A Nanobody on an Acidic Helical Surface: Reading Mutations Through Their Contacts

Target, a Halobacterial output domain-containing protein from Halosimplex pelagicum (possibly one domain of it): MDGLSQECVAVRRTYDSTATNPSIAVLEALADIKNKRPEELSGPNQPRLYDKVDTDALDQLLTDSEDLTVSFQFEQYRIRVTERELTVTLE
Binder, the starting nanobody: QVQLVESGGGLVQPGGRLRLSCAASGFTLRRAEVQWYRQSPGTERELVAAIIVRYGIPDYGDSVKGRFTISRDNAKTTVYLEMNSLKPEDTATYYCSAKRGGRRYWGRGTQVTVSS

Folding the sequences together gives this model.
């Protein structure tokens, strides 16, 4: 474990990628962390998930695979997402 | 049975406007991401605009930003693409696509022709 910093898990949840696109599940998790509705994340002075991540590629990749984890940075968050689970940690 | 049906295409002069519609039958668009793509002969399909229907969150390709607007009705059963300031390079077949939970559905397309 990193003795100079502490990762804090802000969200850990499961979801069904056959019912909810992975990119939308990530958007909903970020909205919950920020105590906002998802549509509020599109405001004029906020970075958008869709501007930082190719969400079509993310969704296609995770829909096609069972043992894949995609990890990426968005703002101060580290996002890890699979076809059935996601975690968001503060870095 | 799931079907997506586009409408509103046609012939228009440069600088004109058109409004395309995409409606679903056999399922609801409420939980889908709906996308408009376009394709000219000899080219790959190009993403034009997208909307997360439940939340009304839009996105646009760079070539249409500021000219096109994607929206949906209050019932979230129809998605629209309003196309303003049309140019000859906007000439293409426009396809509605809906992506929901690992499945992608396509409409048959509607032709938009911008010609003087």
């Amino acid at each position: 474990m990193d003795g100079l910093s502490q990762e804090c898990v802000a969200v850990r949840r499961t979801y069904d990628s056959t019912a909810t696109n992975p990119s939308i599940a990530v958007l909903e998790a970020l909205a919950d962390i920020k105590n906002k509705r998802p549509e509020e994340l599109s405001g004029p002075n906020q970075p958008r998930l869709y501007d930082k991540v190719d969400t079509d590629a993310l969704d296609q990749l995770l829909t096609d695979s069972e043992d894949l984890t995609v990890s990426f940075q968005f703002e101060q968050y580290r996002i890890r997402v699979t076809e059935r689970e996601l975690t968001v940690t503060l870095e | 049975q799931v079907q997506l049906v586009e409408s509103g295409g046609g012939l228009v002069q440069p600088g004109g406007r058109l409004r395309l519609s995409c409606a679903a039958s056999g399922f609801t668009l409420r939980r889908a991401e709906v996308q408009w793509y376009r394709q000219s002969p000899g080219t790959e399909r190009e993403l034009v605009a997208a909307i997360i229907v439940r939340y009304g969150i839009p996105d646009y390709g760079d070539s249409v930003k500021g000219r096109f607007t994607i929206s949906r009705d209050n019932a979230k059963t129809t998605v629209y693409l309003e196309m303003n300031s049309l140019k000859p390079e906007d000439t293409a077949t426009y396809y509605c696509s809906a992506k929901r939970g690992g499945r992608r559905y396509w409409g048959r397309g509607t032709q938009v022709t911008v010609s003087s």

Residues are numbered sequentially along each chain as shown, not by an antibody numbering scheme. Every structure and every outcome described here is computed; none is a laboratory measurement, and whether any of these designs really binds is unknown.

The site on the target is mostly helical, with some loop. Its most distinctive feature is negative charge: Asp56 and Asp59 sit on one helix, with Glu28 and Glu39 elsewhere in the site. Between the charges lie less polar residues, among them Pro22, Ile24, Pro38 and Tyr50. Arg48 is a positive exception, and the loop from Ser17 to Asn21 offers polar groups and backbone.

The starting nanobody meets this surface with all three of its variable loops. In CDR3, Lys99 forms salt bridges with the target's Asp56 and Asp59, Arg104 forms another with Asp56, and the backbones of Lys99 and Gly101 hydrogen-bond to Asn21. In CDR2, Ile52 rests against Ile24 and Tyr50, Tyr55 reaches Glu28, Pro38 and Glu39, Ile57 lies against Glu39 and Ser42, and Pro58 and Asp59 both engage Arg48. Gln35 in CDR1 and Tyr37 in the framework hydrogen-bond to the target's Asp56. Glu33 in CDR1 is less comfortable, a negative charge near Asp56 and Asp59. Each mutant below is built on the best design so far and compared with it.

The first mutant carries two mutations, Ile52 to Glu in CDR2 and Gly102 to Tyr in CDR3. Its computed binding goes down by a large margin, so the starting design stays in place. Ile52 was in contact with Ile24 and Tyr50 of the target, while Gly102 only grazed Ser17, Asn21 and Thr63. The model finds no reliable placement for the mutant, so its new contacts cannot be read. A charged Glu probably suits the nonpolar neighborhood of Ile24 poorly, but the pair does not show which mutation does the harm.

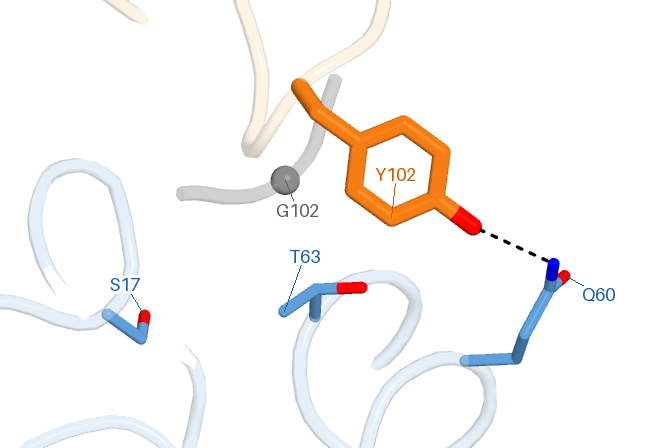
Close-up of Gly102 to Tyr, with the old side chain gray, the new one orange, and the target's Ser17, Gln60 and Thr63 blue. Here and below, any dashes link polar atoms that lie close in one sampled model; only those that persist from model to model count as bonds in the text.

The next mutant has a single mutation in CDR3, Lys99 to Arg. It ranks higher than the starting design and becomes the best design so far. Arg99 keeps the backbone hydrogen bond to the target's Asn21, the contact with Asn21 and Asp59, and the salt bridge with Asp56. It gives up the salt bridge with Asp59 and gains a hydrogen bond to Gln60, while the binder's Gln35 loses its hydrogen bond to Asp56. The larger Arg side chain, still positive, may gain more from its extra partner than these losses cost.

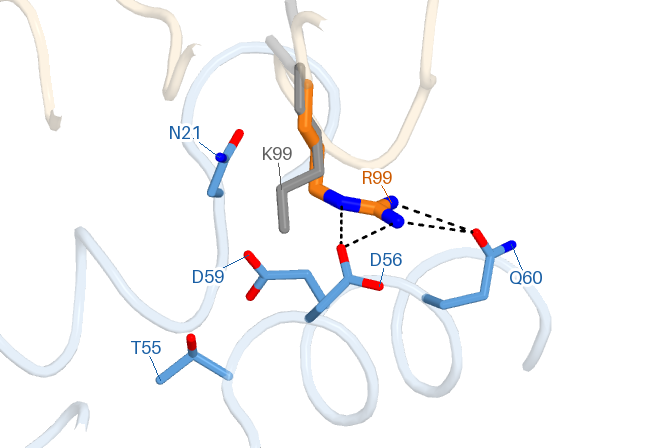
Close-up of Lys99 to Arg, with the target's Asn21, Thr55, Asp56, Asp59 and Gln60.

Now Ile52 to Phe is combined with Gly102 to Ser. This mutant scores far below the best design so far and is not carried forward. Ile52 was seated against the target's Ile24 and Tyr50, and Gly102 made only slight contact with Ser17 and Thr63. No trustworthy pose comes out of the modelling. Phe is nonpolar like Ile but bulkier, so fit may be the difficulty at position 52; the contribution of Ser102 cannot be separated from it.

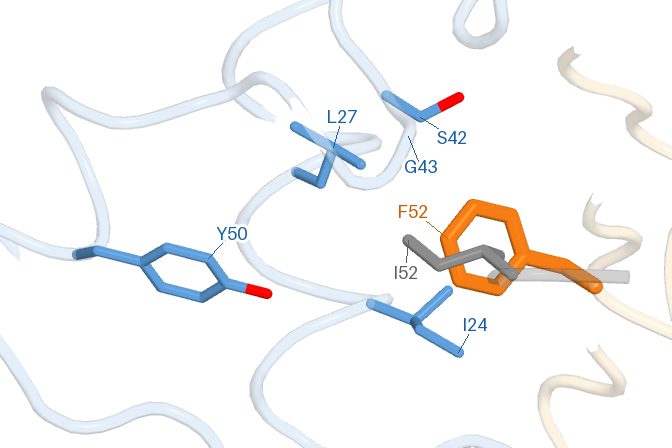
Close-up of Ile52 to Phe, with the target's Ile24, Leu27, Ser42, Gly43 and Tyr50.

Two positive residues of CDR3 change together in the next mutant, Arg99 to His and Arg104 to Gln. The pair is predicted to destabilize the complex strongly, and the best design so far is kept. Before the change, both Arg side chains formed salt bridges with the target's Asp56, and Arg99 also hydrogen-bonded to Gln60. The mutant has no dependable pose. A likely reason is lost positive charge opposite an acidic helix, since Gln is neutral and His is often only partly charged.

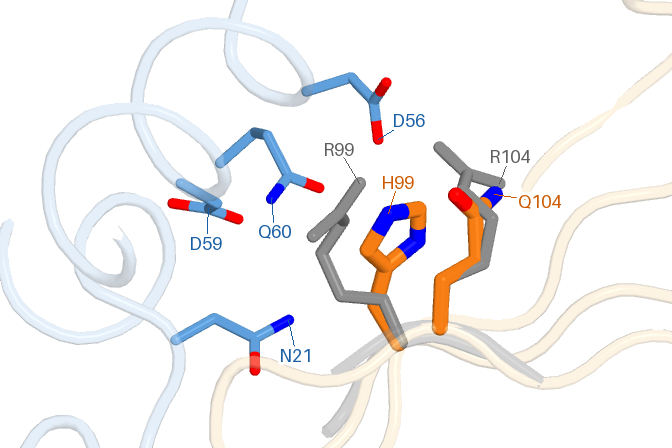
Close-up of Arg99 to His and Arg104 to Gln, laid onto the earlier design's pose, with the target's Asn21, Asp56, Asp59 and Gln60.

Gly102 to Leu comes next, alone. By the score it is far inferior to the best design so far, which remains unchanged. Gly102 has no side chain and made only light contact with the target's Ser17 and Thr63. The model does not settle on a placement for the Leu mutant, so the contacts do not explain the result. One possibility is that this loop, in this particular design, has no room for the added bulk.

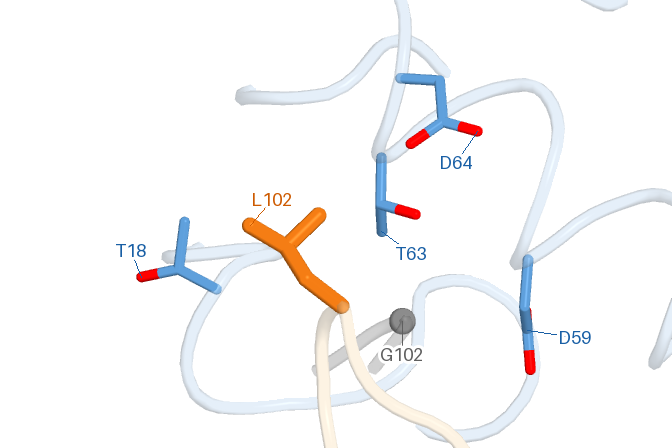
Close-up of Gly102 to Leu, with the target's Thr18, Asp59, Thr63 and Asp64.

The following mutant changes two CDR2 residues, Tyr55 to Leu and Ile57 to Tyr. Computed binding falls sharply, and the mutant is dropped. Tyr55 was hydrogen-bonded to the target's Glu28 and in contact with Glu28 and Pro38; Ile57 touched Glu39 and Ser42. The modelled position of the mutant is too uncertain to interpret. Leu cannot supply a side-chain hydrogen bond as Tyr can, which may be part of the cost, but the effect of Tyr at position 57 is not isolated.

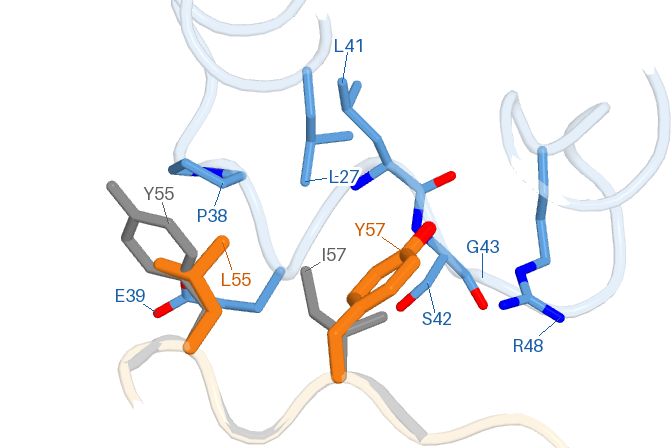
Close-up of Tyr55 to Leu and Ile57 to Tyr, laid onto the earlier design's pose, with the target's Leu27, Pro38, Glu39, Leu41, Ser42, Gly43 and Arg48.

Smaller changes follow: Ile57 to Val in CDR2 and Gly101 to Ala in CDR3. Despite their modest size, the mutant ranks far lower than the best design so far, which stands. Ile57 was in contact with the target's Glu39 and Ser42, and the backbone of Gly101 hydrogen-bonded to Asn21. Again the pose is unreliable. Each mutation alters a side chain by very little, so the contacts do not account for so large a drop, and neither can be blamed alone.

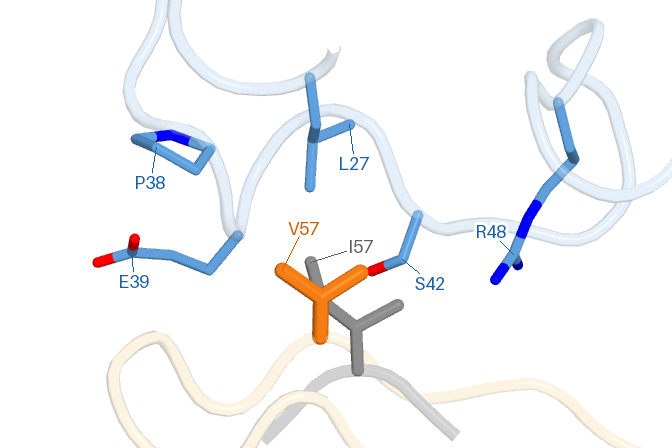
Close-up of Ile57 to Val, with the target's Leu27, Pro38, Glu39, Ser42 and Arg48.

Arg104 to Gly is a single mutation in CDR3. It is predicted to destabilize the complex by a wide margin, and the best design so far is retained. Arg104 formed a salt bridge with the target's Asp56, and Gly has no side chain with which to form one. Although the mutant lacks a firm pose, the loss of a positive charge facing Asp56 is a reasonable explanation.

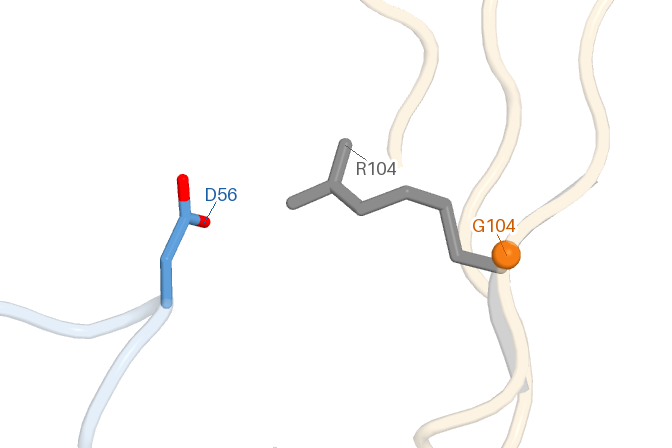
Close-up of Arg104 to Gly, with the target's Asp56.

Next, two neighbors in CDR2 change together, Pro58 to Ser and Asp59 to Tyr. This mutant scores above the best design so far and replaces it. Ser58 keeps the backbone hydrogen bond to the target's Arg48 that Pro58 made. Asp59 had a salt bridge with Arg48 but also lay near the negative Asp51; Tyr59 instead lies against Tyr50. Trading a mixed charge environment for contact between two aromatic residues may help, though the pair does not prove that position 59 deserves the credit.

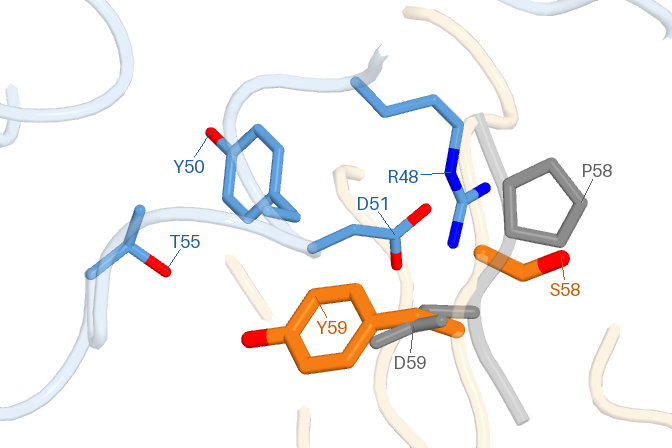
Close-up of Pro58 to Ser and Asp59 to Tyr, with the target's Arg48, Tyr50, Asp51 and Thr55.

Gly101 to Asp is tested by itself in CDR3. The mutant is far inferior by the score and is set aside. Here a pose is available: the backbone hydrogen bond from position 101 to the target's Asn21 disappears, and Asp101 makes only faint contact with Thr18, Ala19 and Asn21. Ile57 of the binder gains contact with Ser42. An added negative charge is probably unwelcome on a binder that faces so acidic a surface.

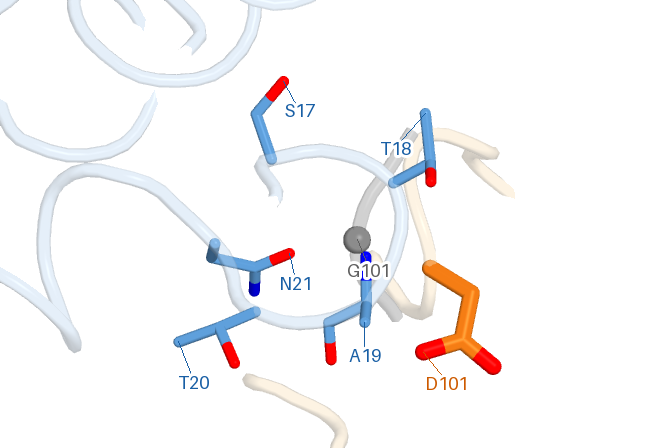
Close-up of Gly101 to Asp, with the target's Ser17, Thr18, Ala19, Thr20 and Asn21.

Another single mutation, Ser58 to Lys, returns attention to CDR2. Computed binding goes down, and Ser58 is kept. The backbone hydrogen bond from position 58 to the target's Arg48 is lost, leaving Lys58 in only marginal contact with that residue. Lys and Arg are both positive, so mutual repulsion is a plausible reason.

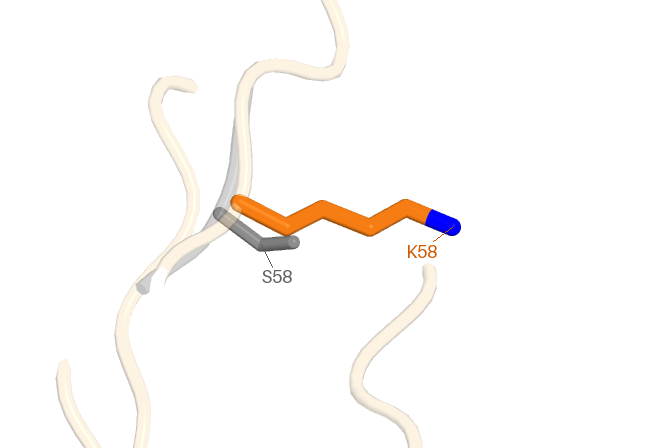
Close-up of Ser58 to Lys; no target residue is close enough to be drawn.

The next mutant pairs Tyr59 to Asp in CDR2 with Arg103 to Lys in CDR3. It ranks lower than the best design so far, which therefore keeps Tyr59 and Arg103. Asp59 recovers the salt bridge with the target's Arg48 but again lies near Asp51, and the contact between Tyr59 and Tyr50 is gone. Arg99 also loses its hydrogen bond to Gln60. Position 103 has no steady target contact with either residue, so the change at 59 is the likelier cause, though not an isolated one.

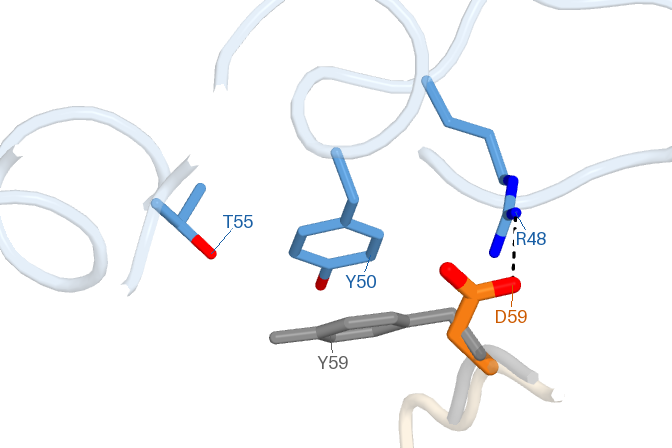
Close-up of Tyr59 to Asp, with the target's Arg48, Tyr50 and Thr55.

Tyr55 to Gln and Gly102 to Met are made together. The result is a large predicted destabilization, and neither mutation is carried forward. Tyr55 hydrogen-bonded to the target's Glu28 and also lay against Pro38 and Glu39, while Gly102 shared a backbone-to-backbone hydrogen bond with Ser17. No pose can be relied on for the mutant. Gln is polar but lacks an aromatic ring, which may matter beside Pro38; Met102 remains an equally possible culprit.

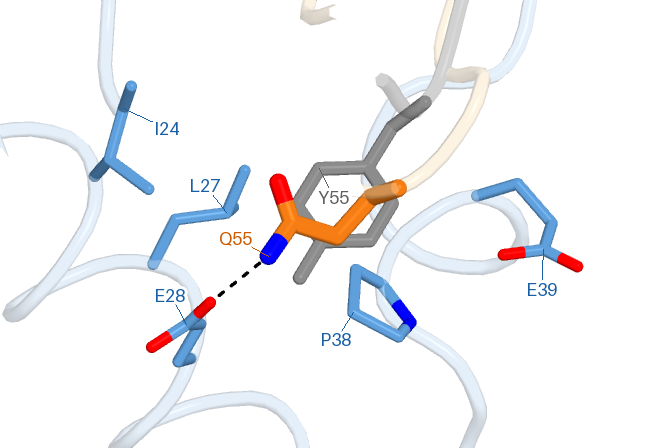
Close-up of Tyr55 to Gln, with the target's Ile24, Leu27, Glu28, Pro38 and Glu39.

In CDR2, Ile57 to Thr is joined by Ser58 to Asn. The mutant scores far below the best design so far, which is unchanged. Ile57 was in contact with the target's Pro38 and Glu39, and the backbone of Ser58 hydrogen-bonded to Arg48. The modelling leaves the mutant's placement unresolved. Thr is smaller and more polar than Ile, so a weaker nonpolar contact is one possible reason, but Asn58 may share the blame.

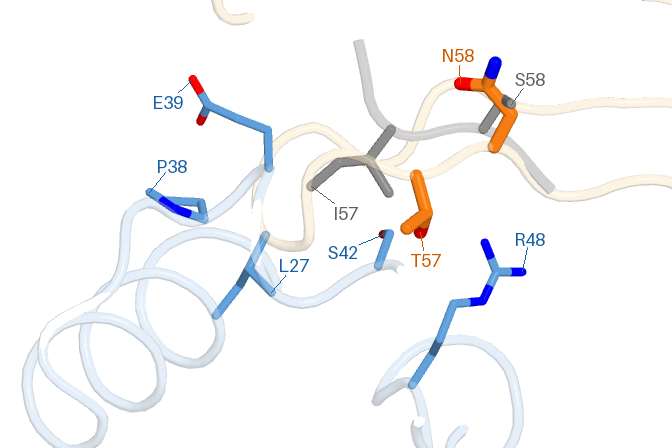
Close-up of Ile57 to Thr and Ser58 to Asn, laid onto the earlier design's pose, with the target's Leu27, Pro38, Glu39, Ser42 and Arg48.

Gly101 to Ala now appears without a partner. It is inferior by the score, and Gly101 stays. Ala101 touches the target's Thr18, but the backbone hydrogen bond to Asn21 is lost, as is the one from Ser58 to Arg48. There are gains too: Arg54 of the binder forms a salt bridge with Glu28, and the backbone of Gly102 hydrogen-bonds to Thr63. On balance the losses seem to outweigh them, perhaps because even a small side chain disturbs this tight spot.

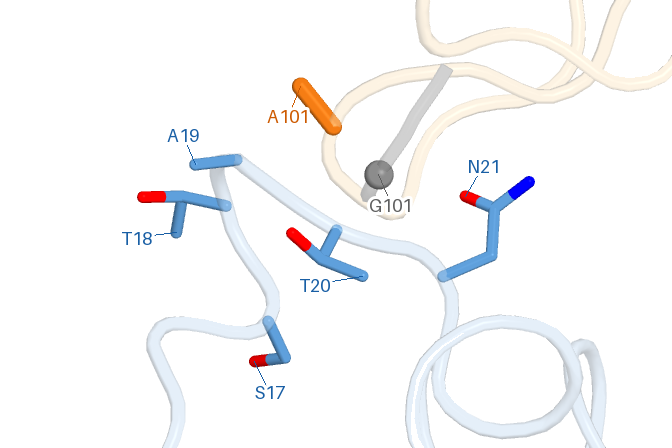
Close-up of Gly101 to Ala, with the target's Ser17, Thr18, Ala19, Thr20 and Asn21.

Two CDR3 mutations come together next, Arg99 to Lys and Gly102 to Leu. The mutant is superior by the score and becomes the best design so far. Lys99 forms salt bridges with both Asp56 and Asp59 of the target, but gives up the hydrogen bonds to Asn21 and Gln60. Leu102 keeps the backbone-to-backbone hydrogen bond with Ser17 and adds contact with Ser17, Pro22 and Thr63. Gln35 regains its hydrogen bond to Asp56. Nonpolar contact with Pro22 may contribute, yet Leu102 alone fared badly in an earlier design, so its value appears to depend on its surroundings.

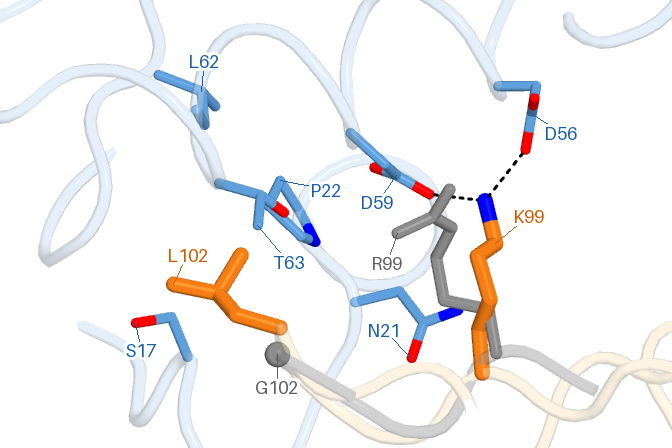
Close-up of Arg99 to Lys and Gly102 to Leu, with the target's Ser17, Asn21, Pro22, Asp56, Asp59, Leu62 and Thr63.

A further mutant alters two nonpolar CDR2 residues, Ile52 to Phe and Ile57 to Thr. Its computed binding drops steeply, and both Ile residues are retained. Ile52 contacted the target's Ile24 and Tyr50, and Ile57 contacted Pro38 and Glu39. With no credible pose, the new contacts are unknown. A changed nonpolar fit is the simplest inference, but the two positions cannot be judged separately.

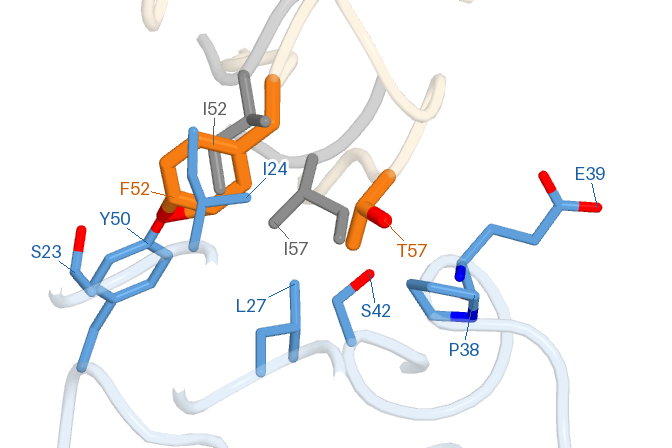
Close-up of Ile52 to Phe and Ile57 to Thr, with the target's Ser23, Ile24, Leu27, Pro38, Glu39, Ser42 and Tyr50.

The overall best is therefore the mutant that brought in Lys99 and Leu102. It scores far above the starting design and differs from it at three positions, Ser58, Tyr59 and Leu102; position 99 has returned to its original Lys.

Final design: QVQLVESGGGLVQPGGRLRLSCAASGFTLRRAEVQWYRQSPGTERELVAAIIVRYGISYYGDSVKGRFTISRDNAKTTVYLEMNSLKPEDTATYYCSAKRGLRRYWGRGTQVTVSS

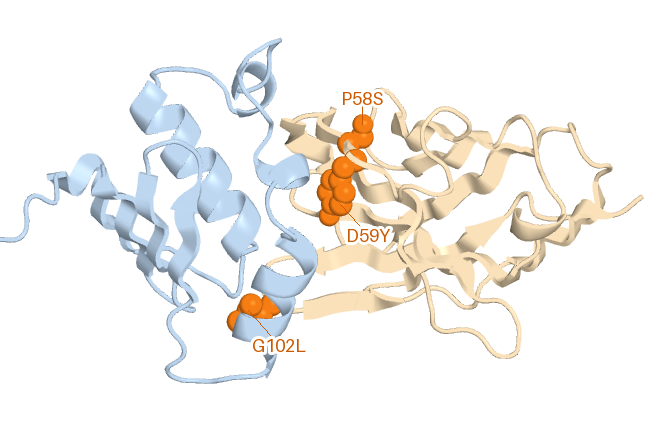
The whole final complex, with the target pale blue, the binder pale orange, and the side chains that differ from the start shown as orange spheres.

What does this target want from a binder? Above all, the predictions favor positive charge opposite Asp56 and Asp59. At position 104, Arg is the residue to keep: Gly alone is costly, and Gln does no better in a pair. At position 99, Lys and Arg each appear in a leading design, so the better choice seems to depend on the rest of the loop. His there was tried only alongside the loss of Arg104.

CDR2 supplies the less polar contacts. The predictions favor Ile at 52, beside Ile24 and Tyr50, and Ile at 57, beside Pro38 and Glu39. They also favor Tyr at 55, which combines a ring with a hydrogen bond to Glu28. Every replacement at these three positions fared much worse, but always with a second mutation, so the support is consistent rather than clean. An aromatic Tyr at 59, against Tyr50, is favored over Asp, again from paired changes. At 58, a small Ser that keeps its backbone hydrogen bond to Arg48 is preferred, and Lys is best avoided.

In CDR3, Gly101 should stay Gly, since both Ala and Asp score lower when tested alone, Asp by far the more. Position 102 calls for caution: Leu belongs to the best design but fails in an earlier one, so it should be judged together with its neighbors. Finally, avoid adding negative charge near the acidic helix. Glu33 already sits close to Asp59 there, and no mutation tests whether replacing it would help.